# Editing a nanobody against a bacterial CoA-binding domain-containing protein

The target was a bacterial CoA-binding domain-containing protein.

Target sequence: MSGAGLPGEDGDAIGRLLGDVRTIAMVGASPDPSRPSFGIMRYLQSAGYRVIPVNPGHAGTVLHGEPVRASLKEAGPVDLVNVFRRSEAIDEVVDQAIAARAPAIWTQLGIDNEPALARARAAGLEVVSRRCISVEHSRRR

Starting nanobody, numbered sequentially along the chain: QLQLVESGGGLVQAGGSMRLSCAASRNVIFYRVGWHRQAPGKQRELVAKIFGSRTTYADSVKGRFTISRDNTKNTVYLQMNSLKVEDTAVYYCAAGRFTESAVYWGQGTQVTVSS

In silico complex, binder last:
């Protein structure tokens, strides 16, 4: 298992990361109930996270009780950037996460841009890729 | 290599306050940083931890201790209020990343709370 826990920490590296996060920016959050981000945002809220939806196309609307922000910068300090964007958009999201000094980035299933994620790792961000955050959280309840 | 140096320990009366500092040799913004303590004859225990905006505390110190970070000084603090004799220990700061097997430790600073 990569990444040793600090004394007093339990679980695996993904579980420890999820336990250390409070505020999540959901980049690509959608108000369409058929999109995975819609239900996943609600799941994360029910698990005790503050989830800040980021989507310029829906900025100023309210999604699950949270105002949608136009940009990651407008979300303020966050602990993790959860990405629901197409693979070609990942370079931009990585740049924004680095500029915002977010300590972690998490891309969902079906997203494949390893060069961009390598840049995030090189900048010091913790990276989880091609995993569903709600599945990984629910497995460790 | 990340180096951590604690300071601020010493002797304090019960009910008093003290602030510990953990100076890092470089930026630790992307690290989990924790304060740990070890009393004589006891195992080292986590006291407080900070990652991103999230802070967590051991039950025995909640409401009395506050962990904070000043990224411009590469320093993490532990503000300890309402100190008790039971808080007497060597306090260590530690830092780690999700992707590294190594955990970096300071040398520790003694805190002694007298009645």

All structures, and all verdicts on whether an edit strengthened, weakened or preserved binding, were computed rather than measured.

## 1. E100V

E100V replaced Glu100 in the nanobody's CDR3, whose backbone hydrogen-bonded to that of target Ala4. The variant was predicted to bind worse, so the starting design remained the parent sequence. No reliable binding arrangement emerged, leaving the cause unclear.

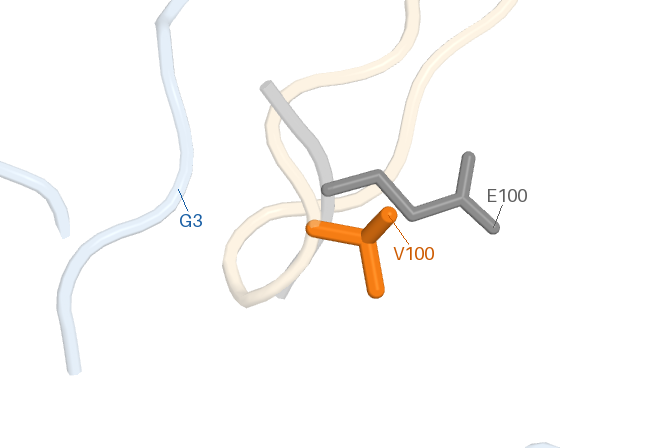
E100V near target Gly3, with the old side chain in gray, the new one in orange and the target in blue. In every panel, a dashed line is a polar contact in that particular model; some don't hold up in repeat predictions, and the text doesn't count them.

## 2. F98H

F98H changed a CDR3 phenylalanine that lay against target Leu17 and Glu126, its backbone hydrogen-bonded to the latter. Predicted binding was greatly improved, and this variant became the parent sequence.

His98 kept those contacts, added packing with target Arg16 and Asp20, and formed side-chain hydrogen bonds to Asp20 and Glu126. Histidine probably suited this spot because it offers a flat ring for the leucine and, unlike phenylalanine, polar nitrogens for the surrounding acids.

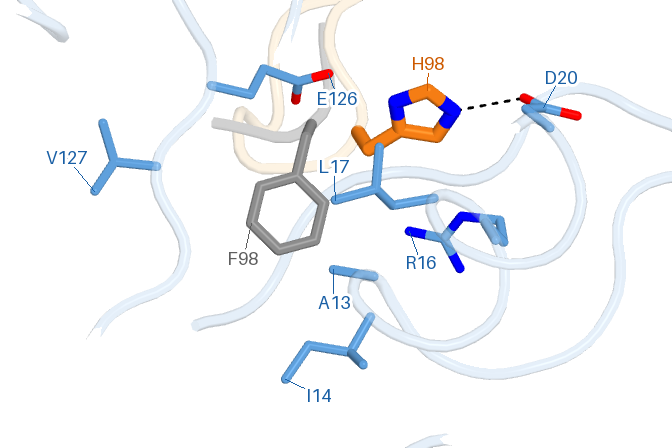
F98H among target Arg16, Leu17, Asp20 and Glu126.

## 3. V103I

V103I lengthened a CDR3 valine resting on target Leu6. Predicted binding was essentially unchanged, and the parent sequence stayed. Ile103 also reached target Ala4, but binder Arg32 lost its packing against target Glu9, perhaps offsetting the gain.

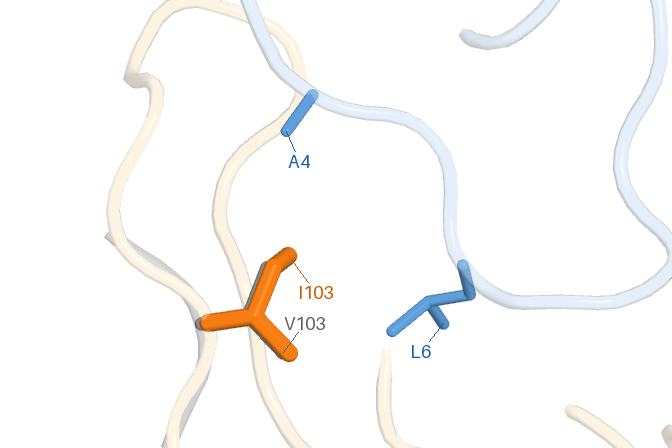
V103I beside target Ala4 and Leu6.

## 4. S101T

S101T added a methyl group to a CDR3 serine that only grazed target Ser2, Gly3 and Ala4. The calculation showed no clear preference, so serine was retained. Thr101 brushed the same residues, suggesting that this position was too peripheral for a small edit to matter.

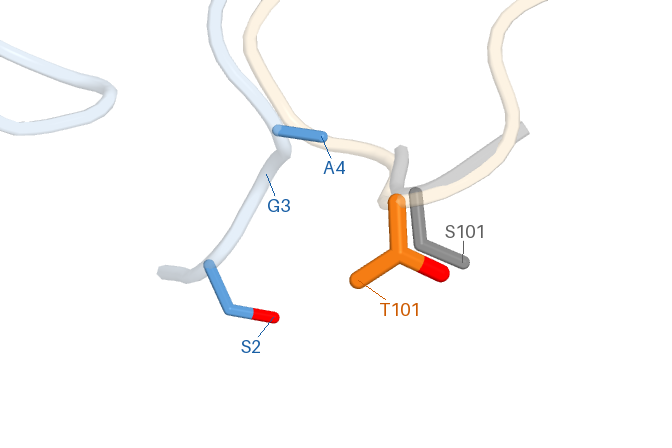
S101T near target Ser2, Gly3 and Ala4.

## 5. R32E

R32E reversed a charge in CDR1. Arg32 had formed a salt bridge with target Glu9, hydrogen-bonded to the Ala4 backbone and leaned on Leu6, while sitting near the target's positively charged Arg16.

The edit was strongly disfavored by the calculation and was dropped. The variant could not be placed with confidence. Glutamate might have suited target Arg16, but losing the salt bridge and facing Glu9 with another acid probably mattered more.

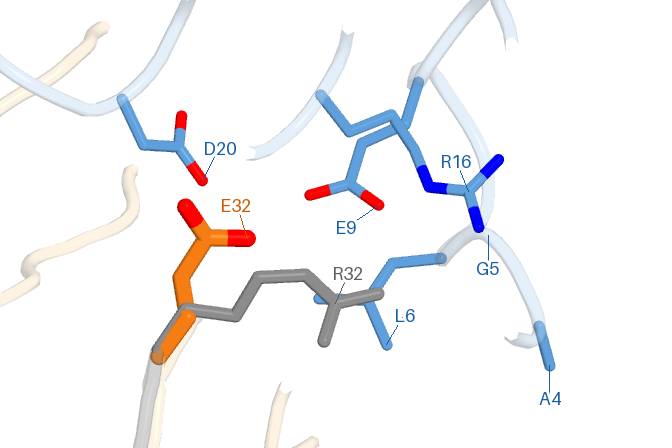
R32E laid onto the parent's pose, with target Ala4, Leu6, Glu9 and Arg16.

## 6. T56Q

T56Q altered a CDR2 threonine that had no consistent contact with the target. This edit was expected to help, and it joined F98H in the parent sequence.

Gln56 hydrogen-bonded to target Asp20, although binder Arg97 lost its packing against target Gly124. The longer side chain likely carried a hydrogen-bond donor across a gap that threonine could not span.

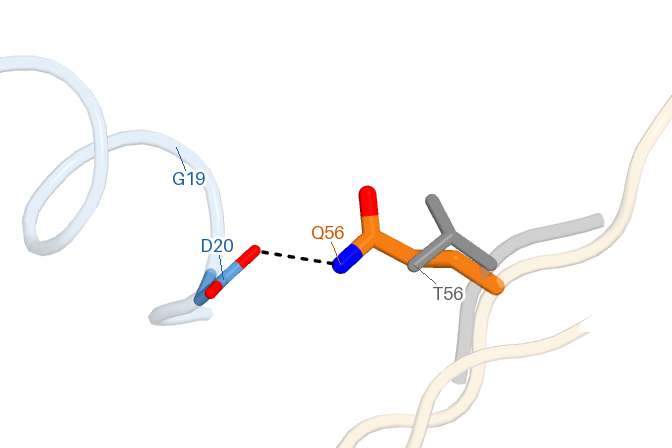
T56Q beside target Gly19 and Asp20.

## 7. F30L and R32Y

This variant combined F30L and R32Y in CDR1. Phe30 had covered target Arg101, Ala102, Pro103, Gly124 and Leu125, while Arg32 engaged target Ala4, Leu6 and Glu9. Predicted binding was sharply reduced, and neither edit was kept.

The nanobody adopted a different pose, with Leu30 against target Leu17, Asp20, Val21, Asp79 and Pro103, and Tyr32 without a stable partner. Removing both a broad ring and a salt bridge may have unmoored the loop, though the two effects could not be separated.

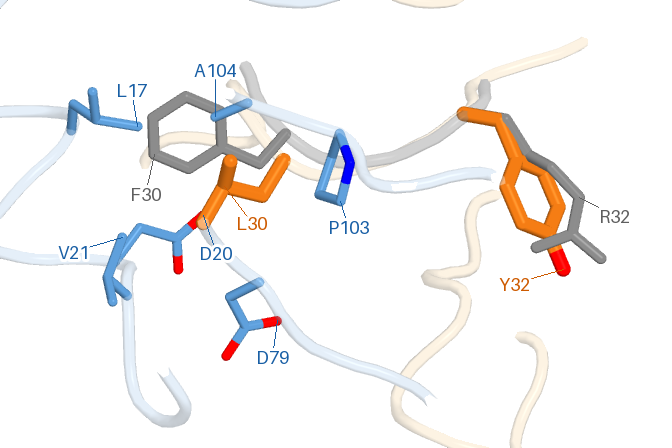
F30L and R32Y, with the parent laid onto the new pose near target Leu17, Asp20, Val21, Asp79 and Pro103.

## 8. E100D

E100D kept the negative charge but shortened the CDR3 residue whose backbone bonded to target Ala4. The calculation disfavored it, so Glu100 stayed.

Asp100 merely skimmed target Gly3 and Ala4. Meanwhile binder Arg32 gave up its bonds to target Ala4 and Glu9 and paired with Asp20 and Glu126 instead. Since valine had also been disfavored, glutamate's combination of length and charge may have helped organize this region.

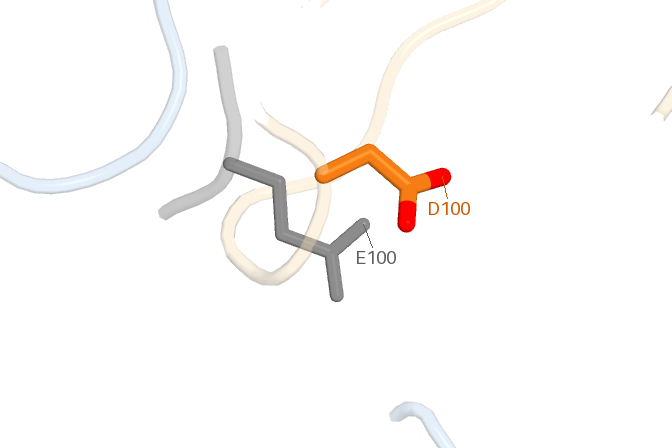
E100D, with the parent laid onto the new pose and no target residue close enough to draw.

## 9. F30L and G52I

Here F30L was paired with G52I. Phe30 had spanned the target patch around Pro103 and Gly124, and Gly52 in CDR2 had lightly touched target Asp79 and Pro103. The variant was predicted to bind much worse and was set aside.

Ile52 pressed against Asp79 and Pro103, but Leu30 reached only Pro103 and Gly124. Binder Ile29, Lys49 and Phe51 also lost packing with target Arg101, Asp20 and Leu17, respectively. Reduced coverage at position 30, crowding at position 52, or both could have been responsible.

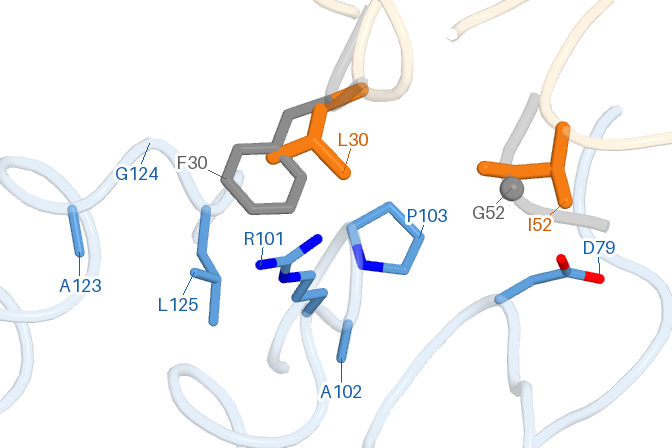
F30L and G52I with target Asp79, Arg101, Pro103, Gly124 and Leu125.

## 10. S53R

S53R replaced a CDR2 serine that hydrogen-bonded to target Asp79 through both backbone and side chain. The edit was expected to hurt considerably and was not carried forward.

Arg53 bonded instead to target Thr23 and the backbone of Pro77. Arginine can look like a natural partner for aspartate, but it was probably too long to reproduce serine's close fit with Asp79.

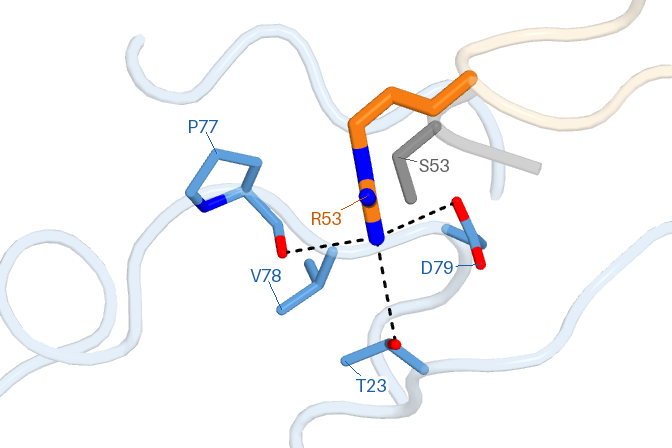
S53R near target Thr23, Pro77, Val78 and Asp79.

## 11. F51N

F51N put a small amide in place of the CDR2 ring that nestled against target Leu17, Asp20 and Pro103. Predicted binding was greatly reduced, and Phe51 was retained. The calculation gave no dependable structure for the complex, but asparagine plausibly lacked the size and nonpolar surface to cover Leu17 and Pro103.

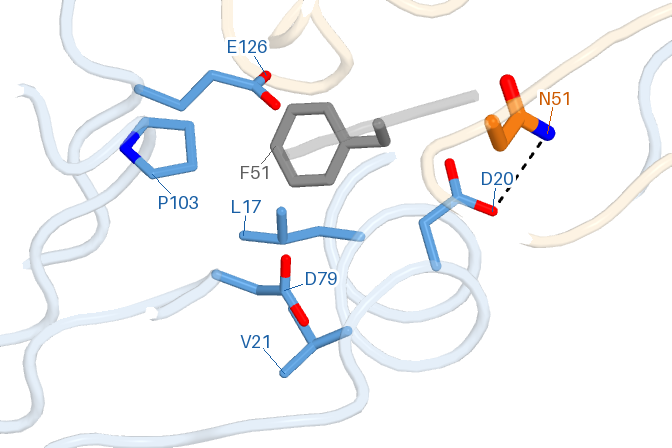
F51N among target Leu17, Asp20, Val21 and Pro103.

## 12. R32G

R32G removed the CDR1 side chain that reached target Ala4, Leu6 and Glu9. This variant was predicted to bind far worse and was discarded.

Its position on the target was uncertain. Because glycine introduces no negative charge, the result suggested that losing arginine was costly in itself, consistent with the glutamate and tyrosine variants.

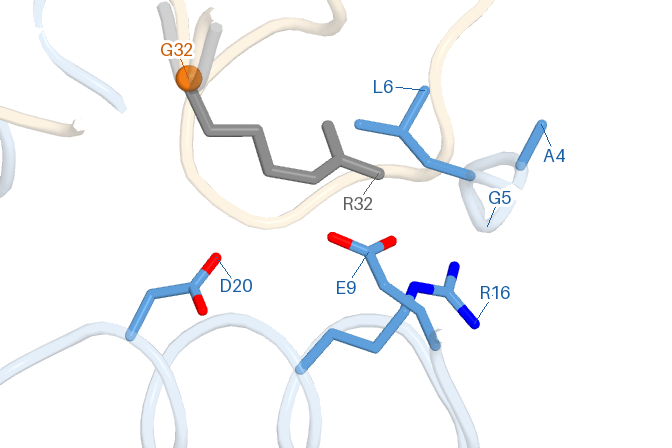
R32G laid onto the parent's pose, with target Ala4, Leu6, Glu9 and Arg16.

## 13. G52M and V103A

G52M enlarged the binder's glycine near target Asp79 and Pro103, while V103A trimmed its valine on target Leu6. Together they were expected to hurt, and the parent sequence stood.

Met52 met target Pro103, but Ala103 scarcely reached Leu6. Binder Ile29 lost contact with target Arg101, Phe30 with target Leu125, and Arg32 with the target's Ala4 backbone. Either added bulk in CDR2 or thinner packing in CDR3 might have disturbed CDR1.

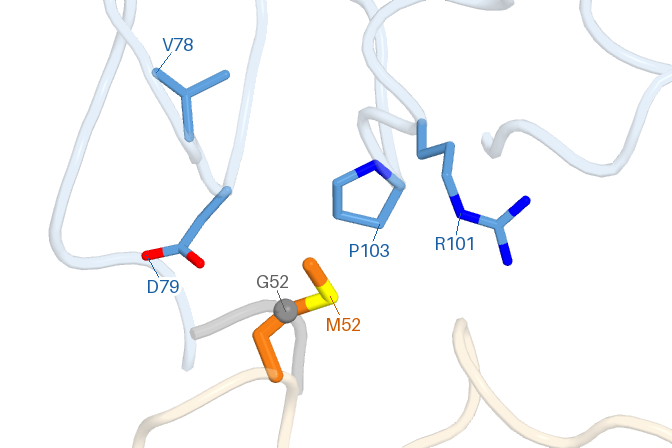
G52M beside target Val78, Asp79, Arg101 and Pro103.

## 14. H98S

H98S removed the CDR3 ring that sat against target Arg16 and Leu17 and hydrogen-bonded to Asp20 and Glu126. Predicted binding was reduced, so histidine stayed.

Ser98 still touched Glu126 and made a backbone hydrogen bond to target Gly3, while binder Arg32 switched from target Glu9 to Asp20. Polarity alone seemed insufficient: of the residues tried here, only histidine combined a ring with side-chain hydrogen bonding.

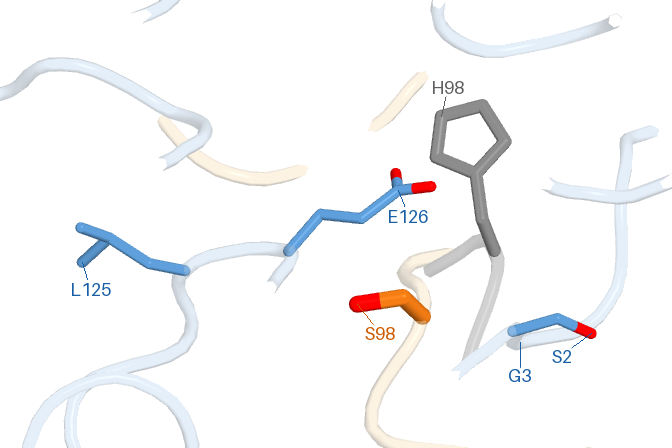
H98S, with the parent laid onto the new pose near target Ser2, Gly3, Leu125 and Glu126.

## 15. G52A

G52A added a methyl group where CDR2 passed lightly over target Asp79 and Pro103. The variant was predicted to bind about as well as the parent sequence and was not adopted. Ala52 made fuller contact with both residues, so there appeared to be room for a small side chain but little reward for it.

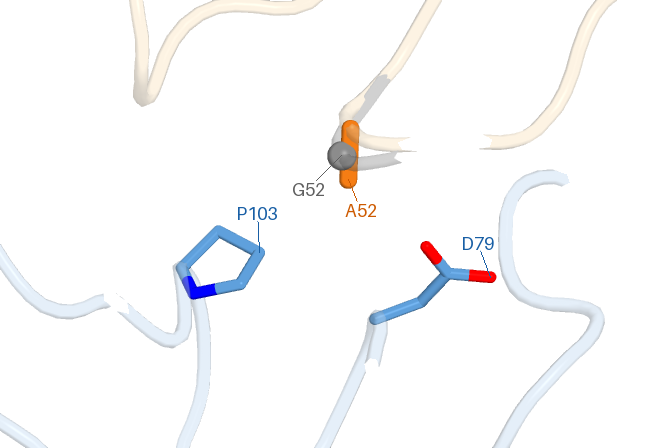
G52A beside target Asp79 and Pro103.

## 16. S53K

S53K exchanged the binder's serine bonded to target Asp79 for lysine. It was disfavored by the calculation and left behind. Lys53 found no lasting partner on the target. As with arginine, a long, positive side chain seemed a poor substitute for a well-placed hydroxyl.

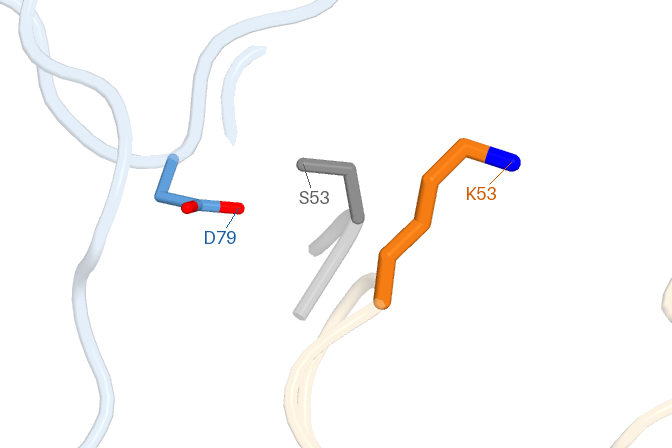
S53K near target Asp79.

## 17. S53T and V103I

S53T and V103I each added a carbon, one to the serine bonded to target Asp79 and the other to the valine on target Leu6. The pair was predicted to bind better, and both edits entered the parent sequence.

Thr53 preserved the hydrogen bonds to Asp79 and gained contact with target Pro77, while Ile103 stayed on Leu6. Some contacts disappeared, including the backbone bond between binder Glu100 and target Ala4, which was apparently dispensable. The earlier neutral result for V103I hinted that threonine's hydroxyl and methyl drove the gain, but S53T was never tested alone.

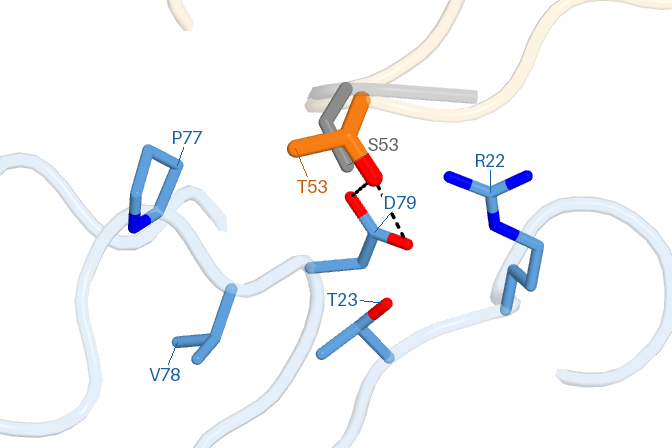
S53T among target Arg22, Thr23, Pro77 and Asp79.

## 18. G52I and I103L

G52I added a branched side chain near target Asp79 and Pro103, and I103L reshaped the binder residue lying on target Leu6. The calculation strongly disfavored the combination, and neither edit was retained.

The pose shifted, with Ile52 against target Pro103 and Leu103 making no persistent contact. Binder Leu46 gained contact with target Leu6, but Ile29 lost target Arg101, and Phe30 lost target Gly124 and Leu125. Every variant with a bulky residue at position 52 lost that Ile29 contact, which suggested crowding, although each also carried a second edit.

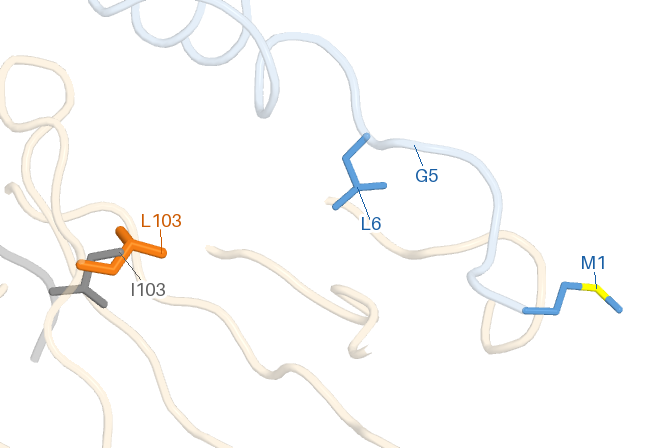
I103L near target Met1, Gly5 and Leu6.

## The best design

Variant 17 was the best overall. It carried S53T, T56Q, F98H and V103I, had a confidently modelled interface, and was predicted to bind far better than the starting nanobody.

Final sequence: QLQLVESGGGLVQAGGSMRLSCAASRNVIFYRVGWHRQAPGKQRELVAKIFGTRTQYADSVKGRFTISRDNTKNTVYLQMNSLKVEDTAVYYCAAGRHTESAIYWGQGTQVTVSS

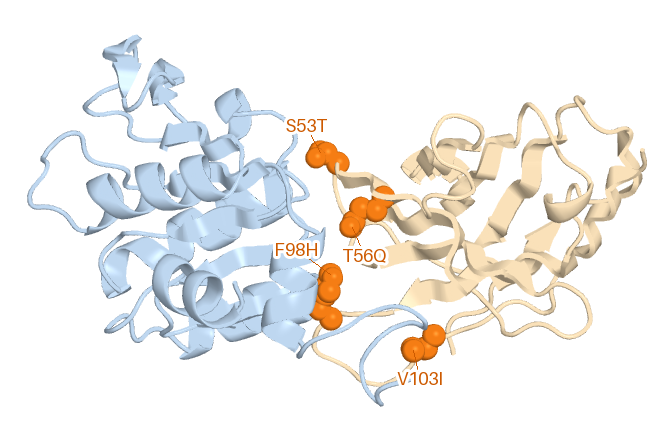
The final complex, with the target in pale blue, the nanobody in pale orange and the side chains that differ from the start as orange spheres.

## What this target wants from a binder

The predictions favored a binder that covered the target's nonpolar patches while supplying well-placed partners for its acids. Histidine at binder position 98 did both, touching target Leu17 and bonding to Asp20 and Glu126. Arginine was preferred at position 32 for target Glu9, glutamine at 56 for target Asp20, and a short hydroxyl-bearing side chain at 53 for target Asp79.

For packing, the calculations favored phenylalanine at position 51, over target Leu17 and Pro103, and accepted valine or isoleucine at 103, against target Leu6. Phenylalanine also appeared useful at position 30, though it was replaced only alongside other edits.

The predictions argued against removing the binder's Arg32 or Phe51, replacing Glu100 with valine or aspartate, and placing long, positive side chains at position 53. Position 52 tolerated glycine or alanine, whereas every variant with something larger there was predicted to bind worse.